# Side-chain swaps in a minibinder against anaphase-promoting complex subunit 10

A loop methionine, with a histidine beside it, marked the modelled binding site on anaphase-promoting complex subunit 10 from Oomycota. A 67-residue minibinder lay across this loop and the neighbouring strands. All structures and binding effects described here were computed, and none was measured in an experiment.

Target sequence: MTDRDGRREVGDDAVWSLSSAKPGNGVDQLRDTRANGSFLSEADNMDTYWQSDGVQPHLINIQFSRKTAIKEVALYLDYKLDESYTPKKIAIRSGSTMHDLKEIHVQHIAEPNGWISIPLHTEQGSEQTALRTFFLQIVILAMHQNGRDTHIRQVKIYAPRETSVLDWTVPEATTLQFAAYSCIR

Starting binder sequence: SELERAMRNYDRAMADWMQALEERKEAKREPDTRRGRRDRRRAARDYYQAQRNHQRAYAEYLRALRQ

In silico complex, binder last:
């Protein structure tokens, strides 16, 4: 799905889980795209947020059913509103499952007031390519003012822009070929 | 062990939830008919049940890690 600025947001292709959440302030609020509860709005809803209520570090787990190319993670943070709940230091981990995650990036966050963009890519030779992963984990390592719990108002996961290529899927022709052959029995 | 059991339960709950996500995505492609709307409601219900089961399994896994 392409958002209004041309970036391809792929978070809906994943399952999202949180290490803890206050009831009513969980994944649905973190991913809420309806401003002020408007059904007709396509704008992201910055009035809602995830609020943790468990043991640090606070974790966002994002697991895709297929290996997915990711170029950017974006978080909406507002220090003026969230004060001691505002993340100060986060890590990004990547892997195939919960059990093989490796830290790929650490981000320090000053006093944010809006979107924080975290590019994710690997270098192959002299070129940068998008990270390809099954599992992405955002780790909240510290909050401002030595806070215990955290707020994040929105998270988006952006893939590289698709290039125009011949669309090839596993053809049902293979199935039809077997179906015709197996009808003898 | 308790940790190994919690890990297996987590992995099973995750697989179930991923399957429910795929079924929900399939239901979203159905036409806006009475059957299509019913299928979407069922897929959504199954998705959120799988999410709750996974959240429980994840909490148990985190507790086992701390012991």
């Amino acid at each position: 799905m392409t958002d209004r600025d041309g970036r391809r947001e792929v978070g809906d292709d994943a399952v999202w889980s949180l290490s803890s959440a206050k009831p009513g302030n969980g994944v649905d609020q973190l991913r809420d795209t309806r401003a002020n509860g408007s059904f007709l709005s396509e704008a992201d809803n910055m009035d809602t947020y995830w609020q943790s209520d468990g043991v640090q570090p606070h974790l966002i787990n994002i697991q895709f059913s297929r290996k997915t190319a990711i170029k950017e993670v974006a978080l909406y943070l507002d220090y003026k509103l969230d004060e001691s709940y505002t993340p100060k230091k986060i890590a990004i981990r990547s892997g195939s499952t919960m059990h093989d995650l490796k830290e790929i990036h650490v981000q320090h966050i000053a006093e944010p007031n809006g979107w924080i963009s975290i590019p994710l890519h690997t270098e192959q030779g002299s070129e940068q390519t998008a990270l390809r992963t099954f599992f992405l984990q955002i780790v909240i390592l510290a909050m401002h003012q030595n806070g215990r719990d955290t707020h994040i108002r929105q998270v988006k996961i952006y893939a590289p822009r698709e290039t125009s290529v011949l669309d090839w899927t596993v053809p049902e022709a293979t199935t039809l070929q077997f179906a015709a052959y197996s009808c003898i029995r | 062990s308790e940790l190994e059991r919690a890990m297996r339960n987590y992995d099973r709950a995750m697989a179930d939830w991923m399957q429910a996500l795929e079924e929900r995505k399939e239901a979203k492609r159905e036409p806006d008919t009475r059957r299509g709307r019913r299928d979407r409601r069922r897929a959504a219900r199954d998705y959120y049940q799988a999410q709750r089961n996974h959240q429980r399994a994840y909490a148990e896994y985190l507790r086992a890690l701390r012991q």

On binder helix 1, M7, Y10 and D11 met the target's M98–H99 loop. Binder M14, W17, M18 and L21 surrounded target V15, while E22 and K25 reached target S65 and D13, respectively. On helix 2, Y58 and L62 lay against target S19. Each mutant was made from, and compared with, the best design up to that point, called the parent sequence.

## Y58->F

The helix 2 swap Y58->F was predicted to improve binding and was carried forward. Tyrosine had touched target S19 and M98 and hydrogen-bonded to N61. Phenylalanine gave up that bond but stayed in contact with these residues and added target L18 and L59, suggesting that the ring seated better without its hydroxyl. Binder Q55 gained a hydrogen bond to the target L18 backbone, while K25 lost its salt bridge with target D13.

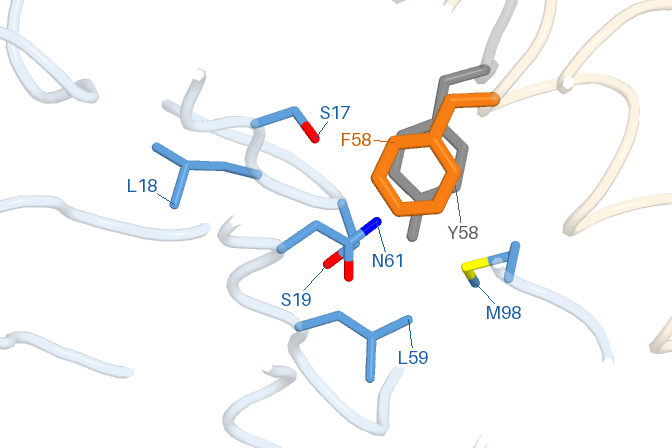
Y58->F is shown among target L18, S19, L59, N61 and M98, with the old side chain gray, the new one orange and target residues blue. Only one of the repeated predictions is pictured each time, with dashes for its possible hydrogen bonds; some don't hold up in repeat predictions, and the text doesn't count them.

## M7->V and M14->L

Together, M7->V and M14->L were predicted to be tolerated, with no gain, so the parent sequence stood. On helix 1, valine preserved the contact with target H99, and leucine kept target Q63 but lost V15. Neither methionine appeared essential.

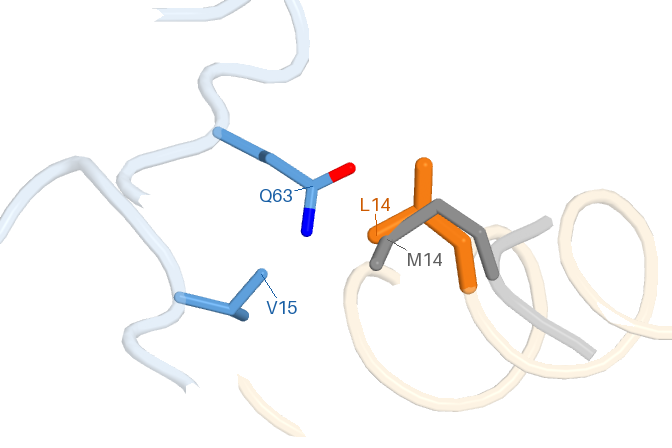
M14->L is shown beside target V15 and Q63.

## F58->I

The F58->I mutant ranked far worse and was discarded. Phenylalanine had rested among target L18, S19, L59, N61 and M98, whereas the mutant could not be placed reliably on the target. A shorter, beta-branched side chain may have been a poor substitute for the flat ring.

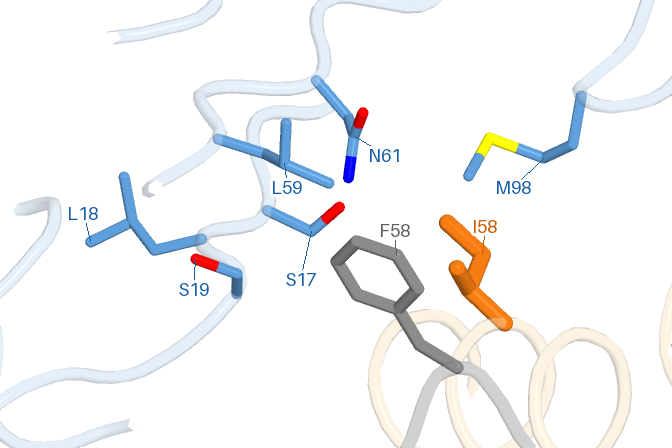
F58->I is shown with target S17, L18, S19, L59, N61 and M98.

## E22->D and L62->F

Combining E22->D with L62->F was predicted to impair binding severely, and neither was kept. Binder position 22 only grazed target S65 before and after. F62 retained leucine's contact with target S19 and added L59, but binder F58 lost target N61 and W17 lost target S17. The added ring may have crowded F58, although its effect was not isolated.

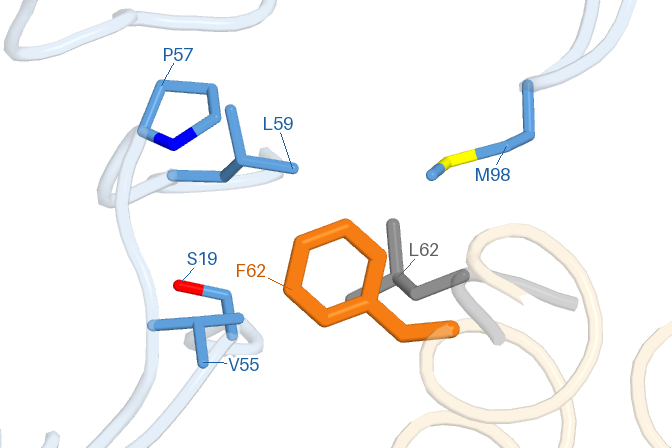
L62->F is shown near target S19, V55, P57, L59 and M98.

## D11->H and R66->L

The mutant carrying D11->H and R66->L was a far poorer predicted binder and was dropped. In the parent sequence, D11 had lightly touched target H99, and R66, at the end of helix 2, had leaned on target V55 and hydrogen-bonded to its backbone, which a leucine side chain cannot do. No dependable bound arrangement emerged, leaving the cause unresolved.

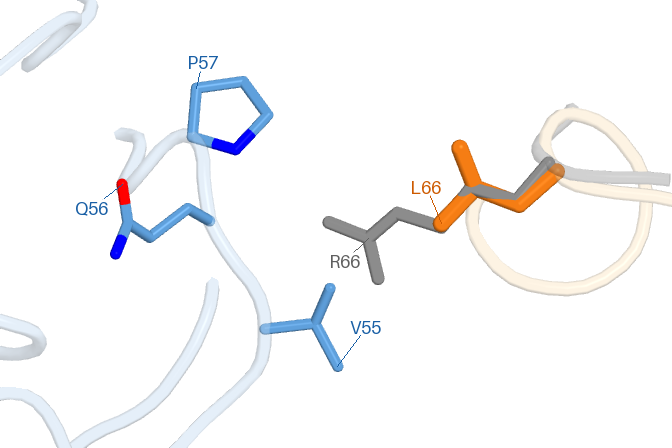
R66->L is shown near target V55, Q56 and P57, with the mutant laid onto the earlier design's pose.

## M18->L

With M18->L, the binder outperformed the parent sequence in silico and replaced it. Like methionine, this helix 1 leucine contacted target V15, Q63, F64 and S65. The gains lay elsewhere: binder L21 reached target A14, K25 recovered its salt bridge with target D13, and H54 hydrogen-bonded to target S17. The less flexible leucine may have subtly adjusted how the helices sat.

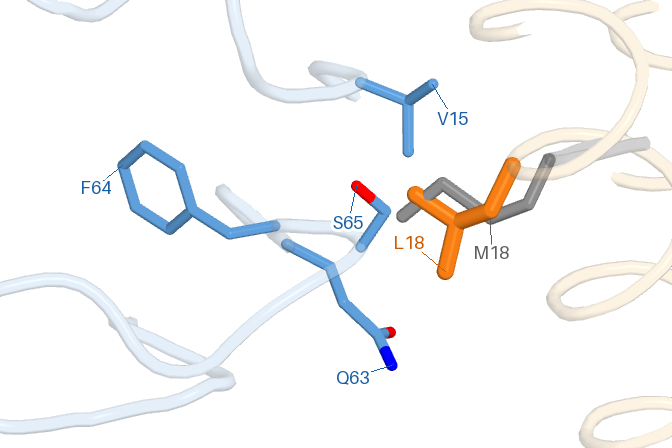
M18->L is shown against target V15, Q63, F64 and S65.

## M14->Q and L62->Y

The pair M14->Q and L62->Y ranked worse and was not retained. Q14 traded methionine's packing against target V15 and Q63 for a hydrogen bond to Q63. Y62 extended beyond target S19 to V55 and L59 and hydrogen-bonded to the P57 backbone. The binder shifted, making other new contacts but separating D11 from target H99 and W17 from target W16. The new hydrogen bonds apparently did not compensate for the rearrangement.

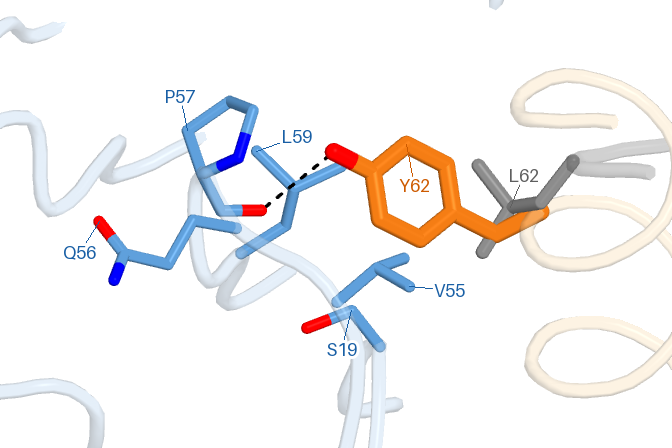
L62->Y is shown with target S19, V55, P57 and L59.

## R66->M

R66->M left predicted binding about the same and was not adopted. Methionine lay against target V55 as arginine had, suggesting that an uncharged chain could supply this contact in this background.

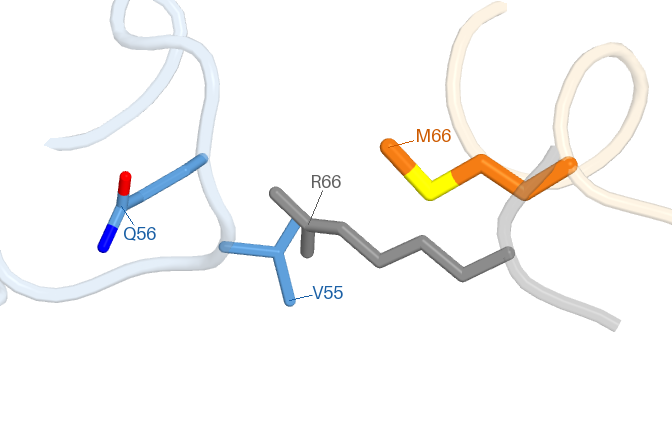
R66->M is shown beside target V55 and Q56.

## M7->S and L62->M

The M7->S and L62->M mutant underperformed in silico, leaving the parent sequence in place. Serine replaced packing against target H99 with a hydrogen bond. M62 left target S19 and only brushed L59 and M98. Binder F58 also lost target L18 and N61, and H54 lost its bond to target S17, so a loosened helix 2 was a plausible cause.

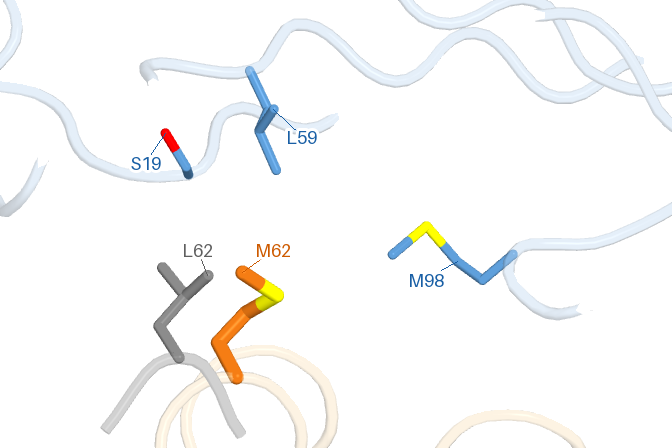
L62->M is shown with target S19, L59 and M98.

## M14->A and L21->N

The helix 1 swaps M14->A and L21->N were predicted to be advantageous, and both entered the parent sequence. Alanine lost target V15 and scarcely reached Q63, while asparagine kept target V15 but lost target A14. Binder Y10 now lay against target Q63 and hydrogen-bonded to both N61 and Q63, although D11 parted from target H99 and K25 lost its salt bridge. Shrinking residue 14 may have made room for Y10 one helical turn away, but neither swap was tested alone.

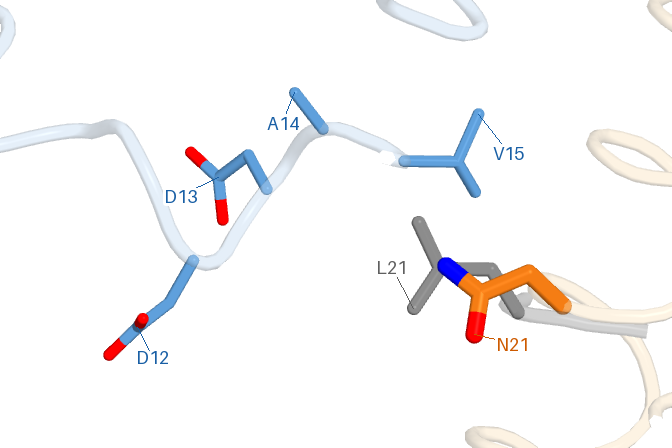
L21->N is shown beside target D12, D13, A14 and V15.

## K25->H

K25->H was predicted to impair binding and was set aside. Lysine had been in marginal contact with target D13, and histidine hydrogen-bonded to the target D12 backbone. Meanwhile, binder D11 lost contact with target T97 and the M98 backbone, and F58 lost target L59. A flexible, positive side chain may have suited this acidic patch better than a mostly neutral ring.

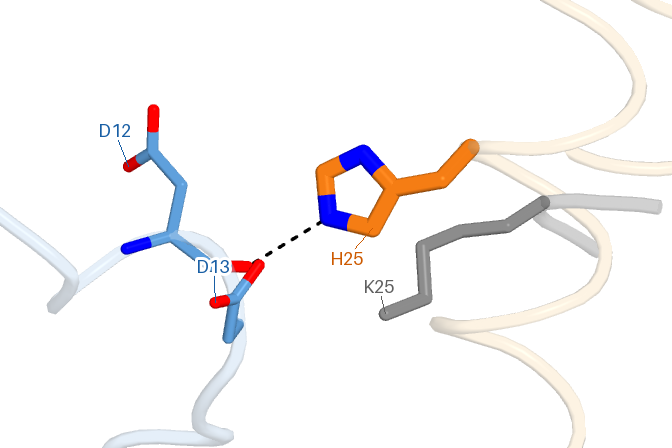
K25->H is shown next to target D12 and D13.

## R66->M in the A14/N21 binder

Repeated on the newer parent sequence, R66->M was predicted to be strongly damaging and was rejected. Arginine had rested against target V55, which methionine now hardly reached, and binder F58 lost target L59. These modest changes did not explain so large a drop for a swap tolerated earlier.

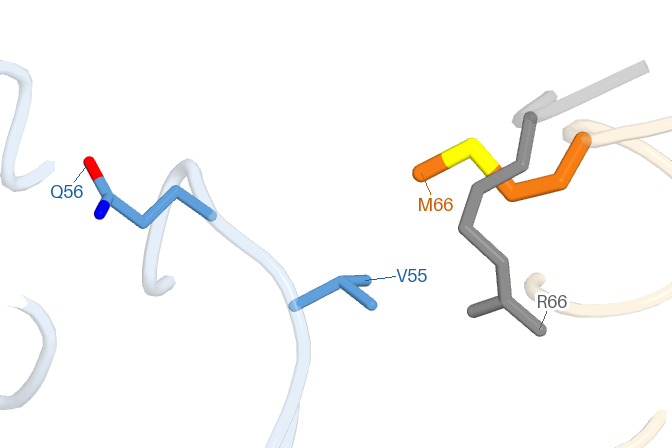
R66->M is shown with target V55 and Q56.

## F58->A and L62->A

The double swap F58->A and L62->A gave a poorer predicted binder and was not kept. Neither alanine held a stable contact, whereas F58 had spanned target S17, L18, S19, L59 and N61, and L62 had covered S19. Binder Y10 also lost its hydrogen bonds to target N61 and Q63. New polar contacts from binder D11, N21 and K25 apparently could not offset these losses.

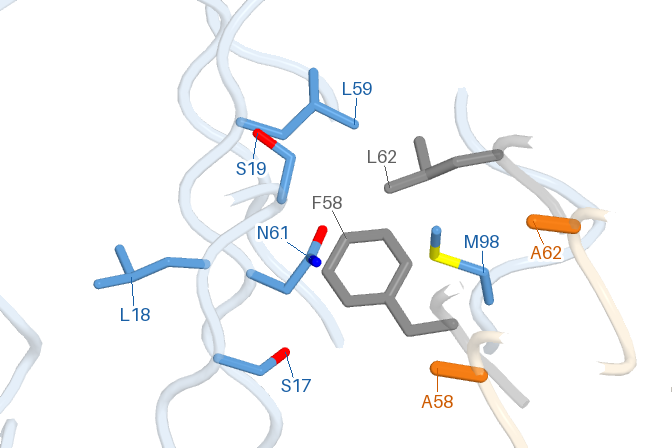
F58->A and L62->A are shown with target S17, L18, S19, L59, N61 and M98.

## L62->M

On its own, L62->M ranked worse, so leucine stayed. Methionine again abandoned target S19, this time only skimming M98. Binder Y10 lost its bonds to target N61 and Q63, though D11 and K25 regained their links to target H99 and D13. Leucine's compact, branched shape seemed to matter beyond its hydrophobicity.

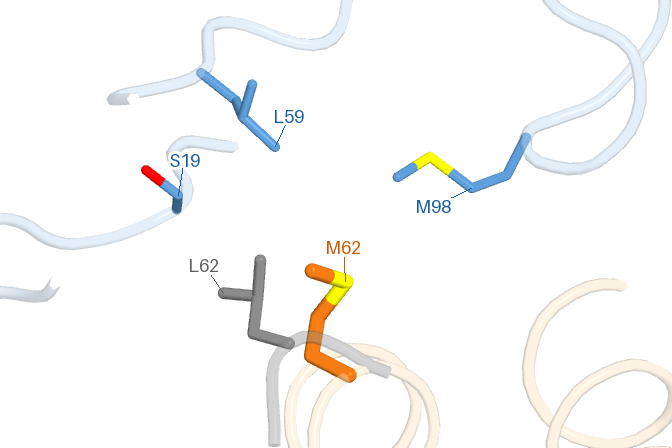
L62->M is shown near target S19, L59 and M98.

## L18->Q and Y61->A

The mutant with L18->Q and Y61->A underperformed by a wide margin in silico and was discarded. Binder Q18 kept target V15 and S65 and hydrogen-bonded to the Q63 backbone, but lost F64. On helix 2, A61 gave up tyrosine's contact with target M98. Binder F58 and Q55 gained contacts, while D11, N21 and E22 lost some. Placing a polar amide against a partly hydrophobic patch and removing a ring from M98 could each have contributed.

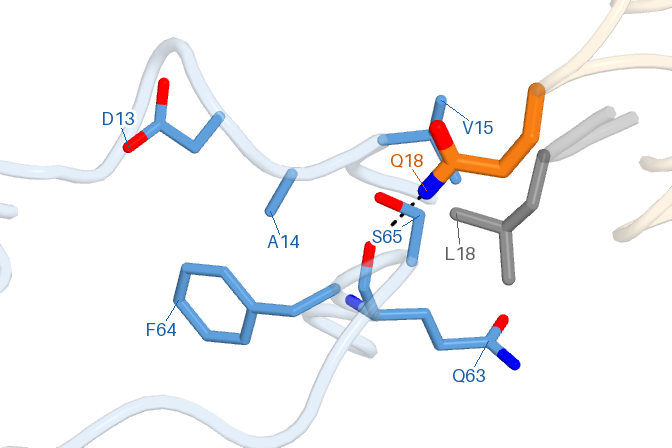
L18->Q is shown against target V15, Q63, F64 and S65.

## L18->M and E22->D

Pairing L18->M with E22->D was predicted to be neutral, and the parent sequence was unchanged. Methionine matched leucine's contacts with target V15, Q63, F64 and S65. The shorter aspartate kept the hydrogen bond to target S65 without glutamate's packing, and binder D11 gained a bond to target H99. Leucine's earlier advantage was not evident in this combination.

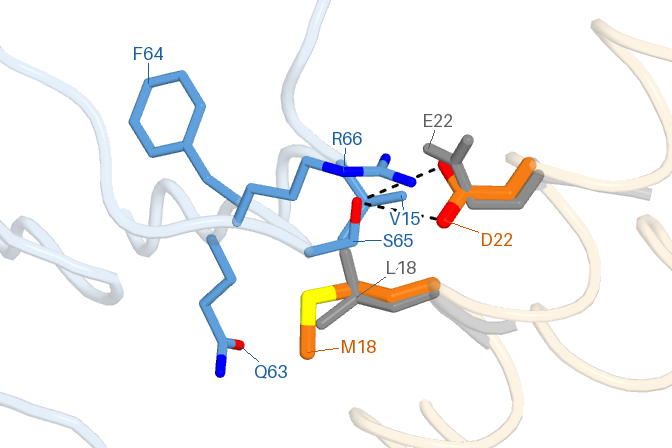
L18->M and E22->D are shown with target V15, Q63, F64 and S65.

## W17->H and Q51->R

W17->H together with Q51->R was predicted to improve binding, and both were kept. On helix 1, histidine retained target V15 but lost tryptophan's contacts with target W16 and S17. On helix 2, where glutamine had made no lasting contact, arginine formed a salt bridge with target D28. Binder N21 bonded to the target D12 backbone, K25 paired again with target D13, and D11 moved from target T97 and M98 to H99. Better charge pairing was a plausible explanation, though the swaps were not separated.

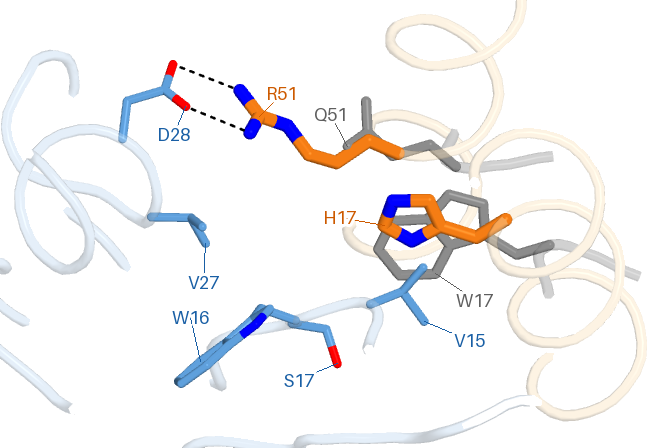
W17->H and Q51->R are shown with target V15, W16, S17, V27 and D28.

## The final design and what the target favored

The best design carried M14->A, W17->H, M18->L, L21->N, Q51->R and Y58->F. It ranked far better than the starting binder, and its interface was predicted with confidence.

Final binder sequence: SELERAMRNYDRAAADHLQANEERKEAKREPDTRRGRRDRRRAARDYYQARRNHQRAFAEYLRALRQ

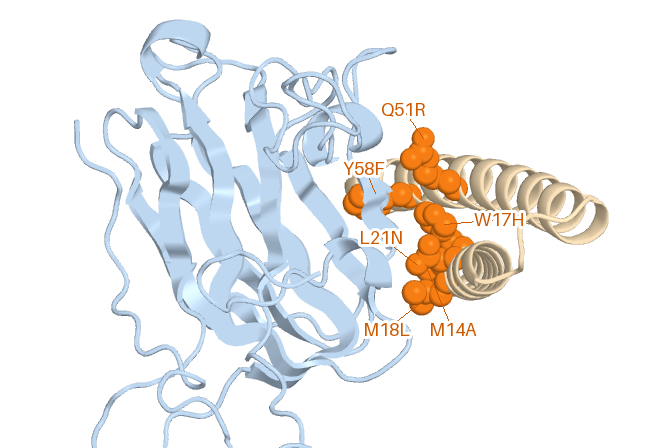
The whole final complex is shown with the target pale blue, the binder pale orange and the side chains that differ from the start as orange spheres.

The predictions favored a hydrophobic anchor on each helix. On helix 2, this was phenylalanine at 58, spread over target S17, L18, S19, L59, N61 and M98, flanked by leucine at 62 on target S19 and tyrosine at 61 on target M98. On helix 1, it was leucine at 18 against target V15, F64 and S65, with methionine comparable in one combination.

Around these anchors, the favored design set positive K25 and R51 against target D13 and D28, M7 and D11 against target H99, and R66 against target V55. Alanine at 14 with asparagine at 21 accompanied hydrogen bonds from Y10 to target N61 and Q63. These two swaps, like those at 17 and 51, were supported only as a pair.

The predictions disfavored isoleucine at binder position 58, methionine at 62, histidine at 25 and, depending on the background, methionine at 66. Mutants with aromatic residues at 62, alanines at 58 and 62, or glutamine at 18 with alanine at 61 also ranked lower, though each involved paired swaps. Several poorer mutants gained hydrogen bonds, so a new bond was a weak guide to predicted binding when the packing of the anchors was disturbed.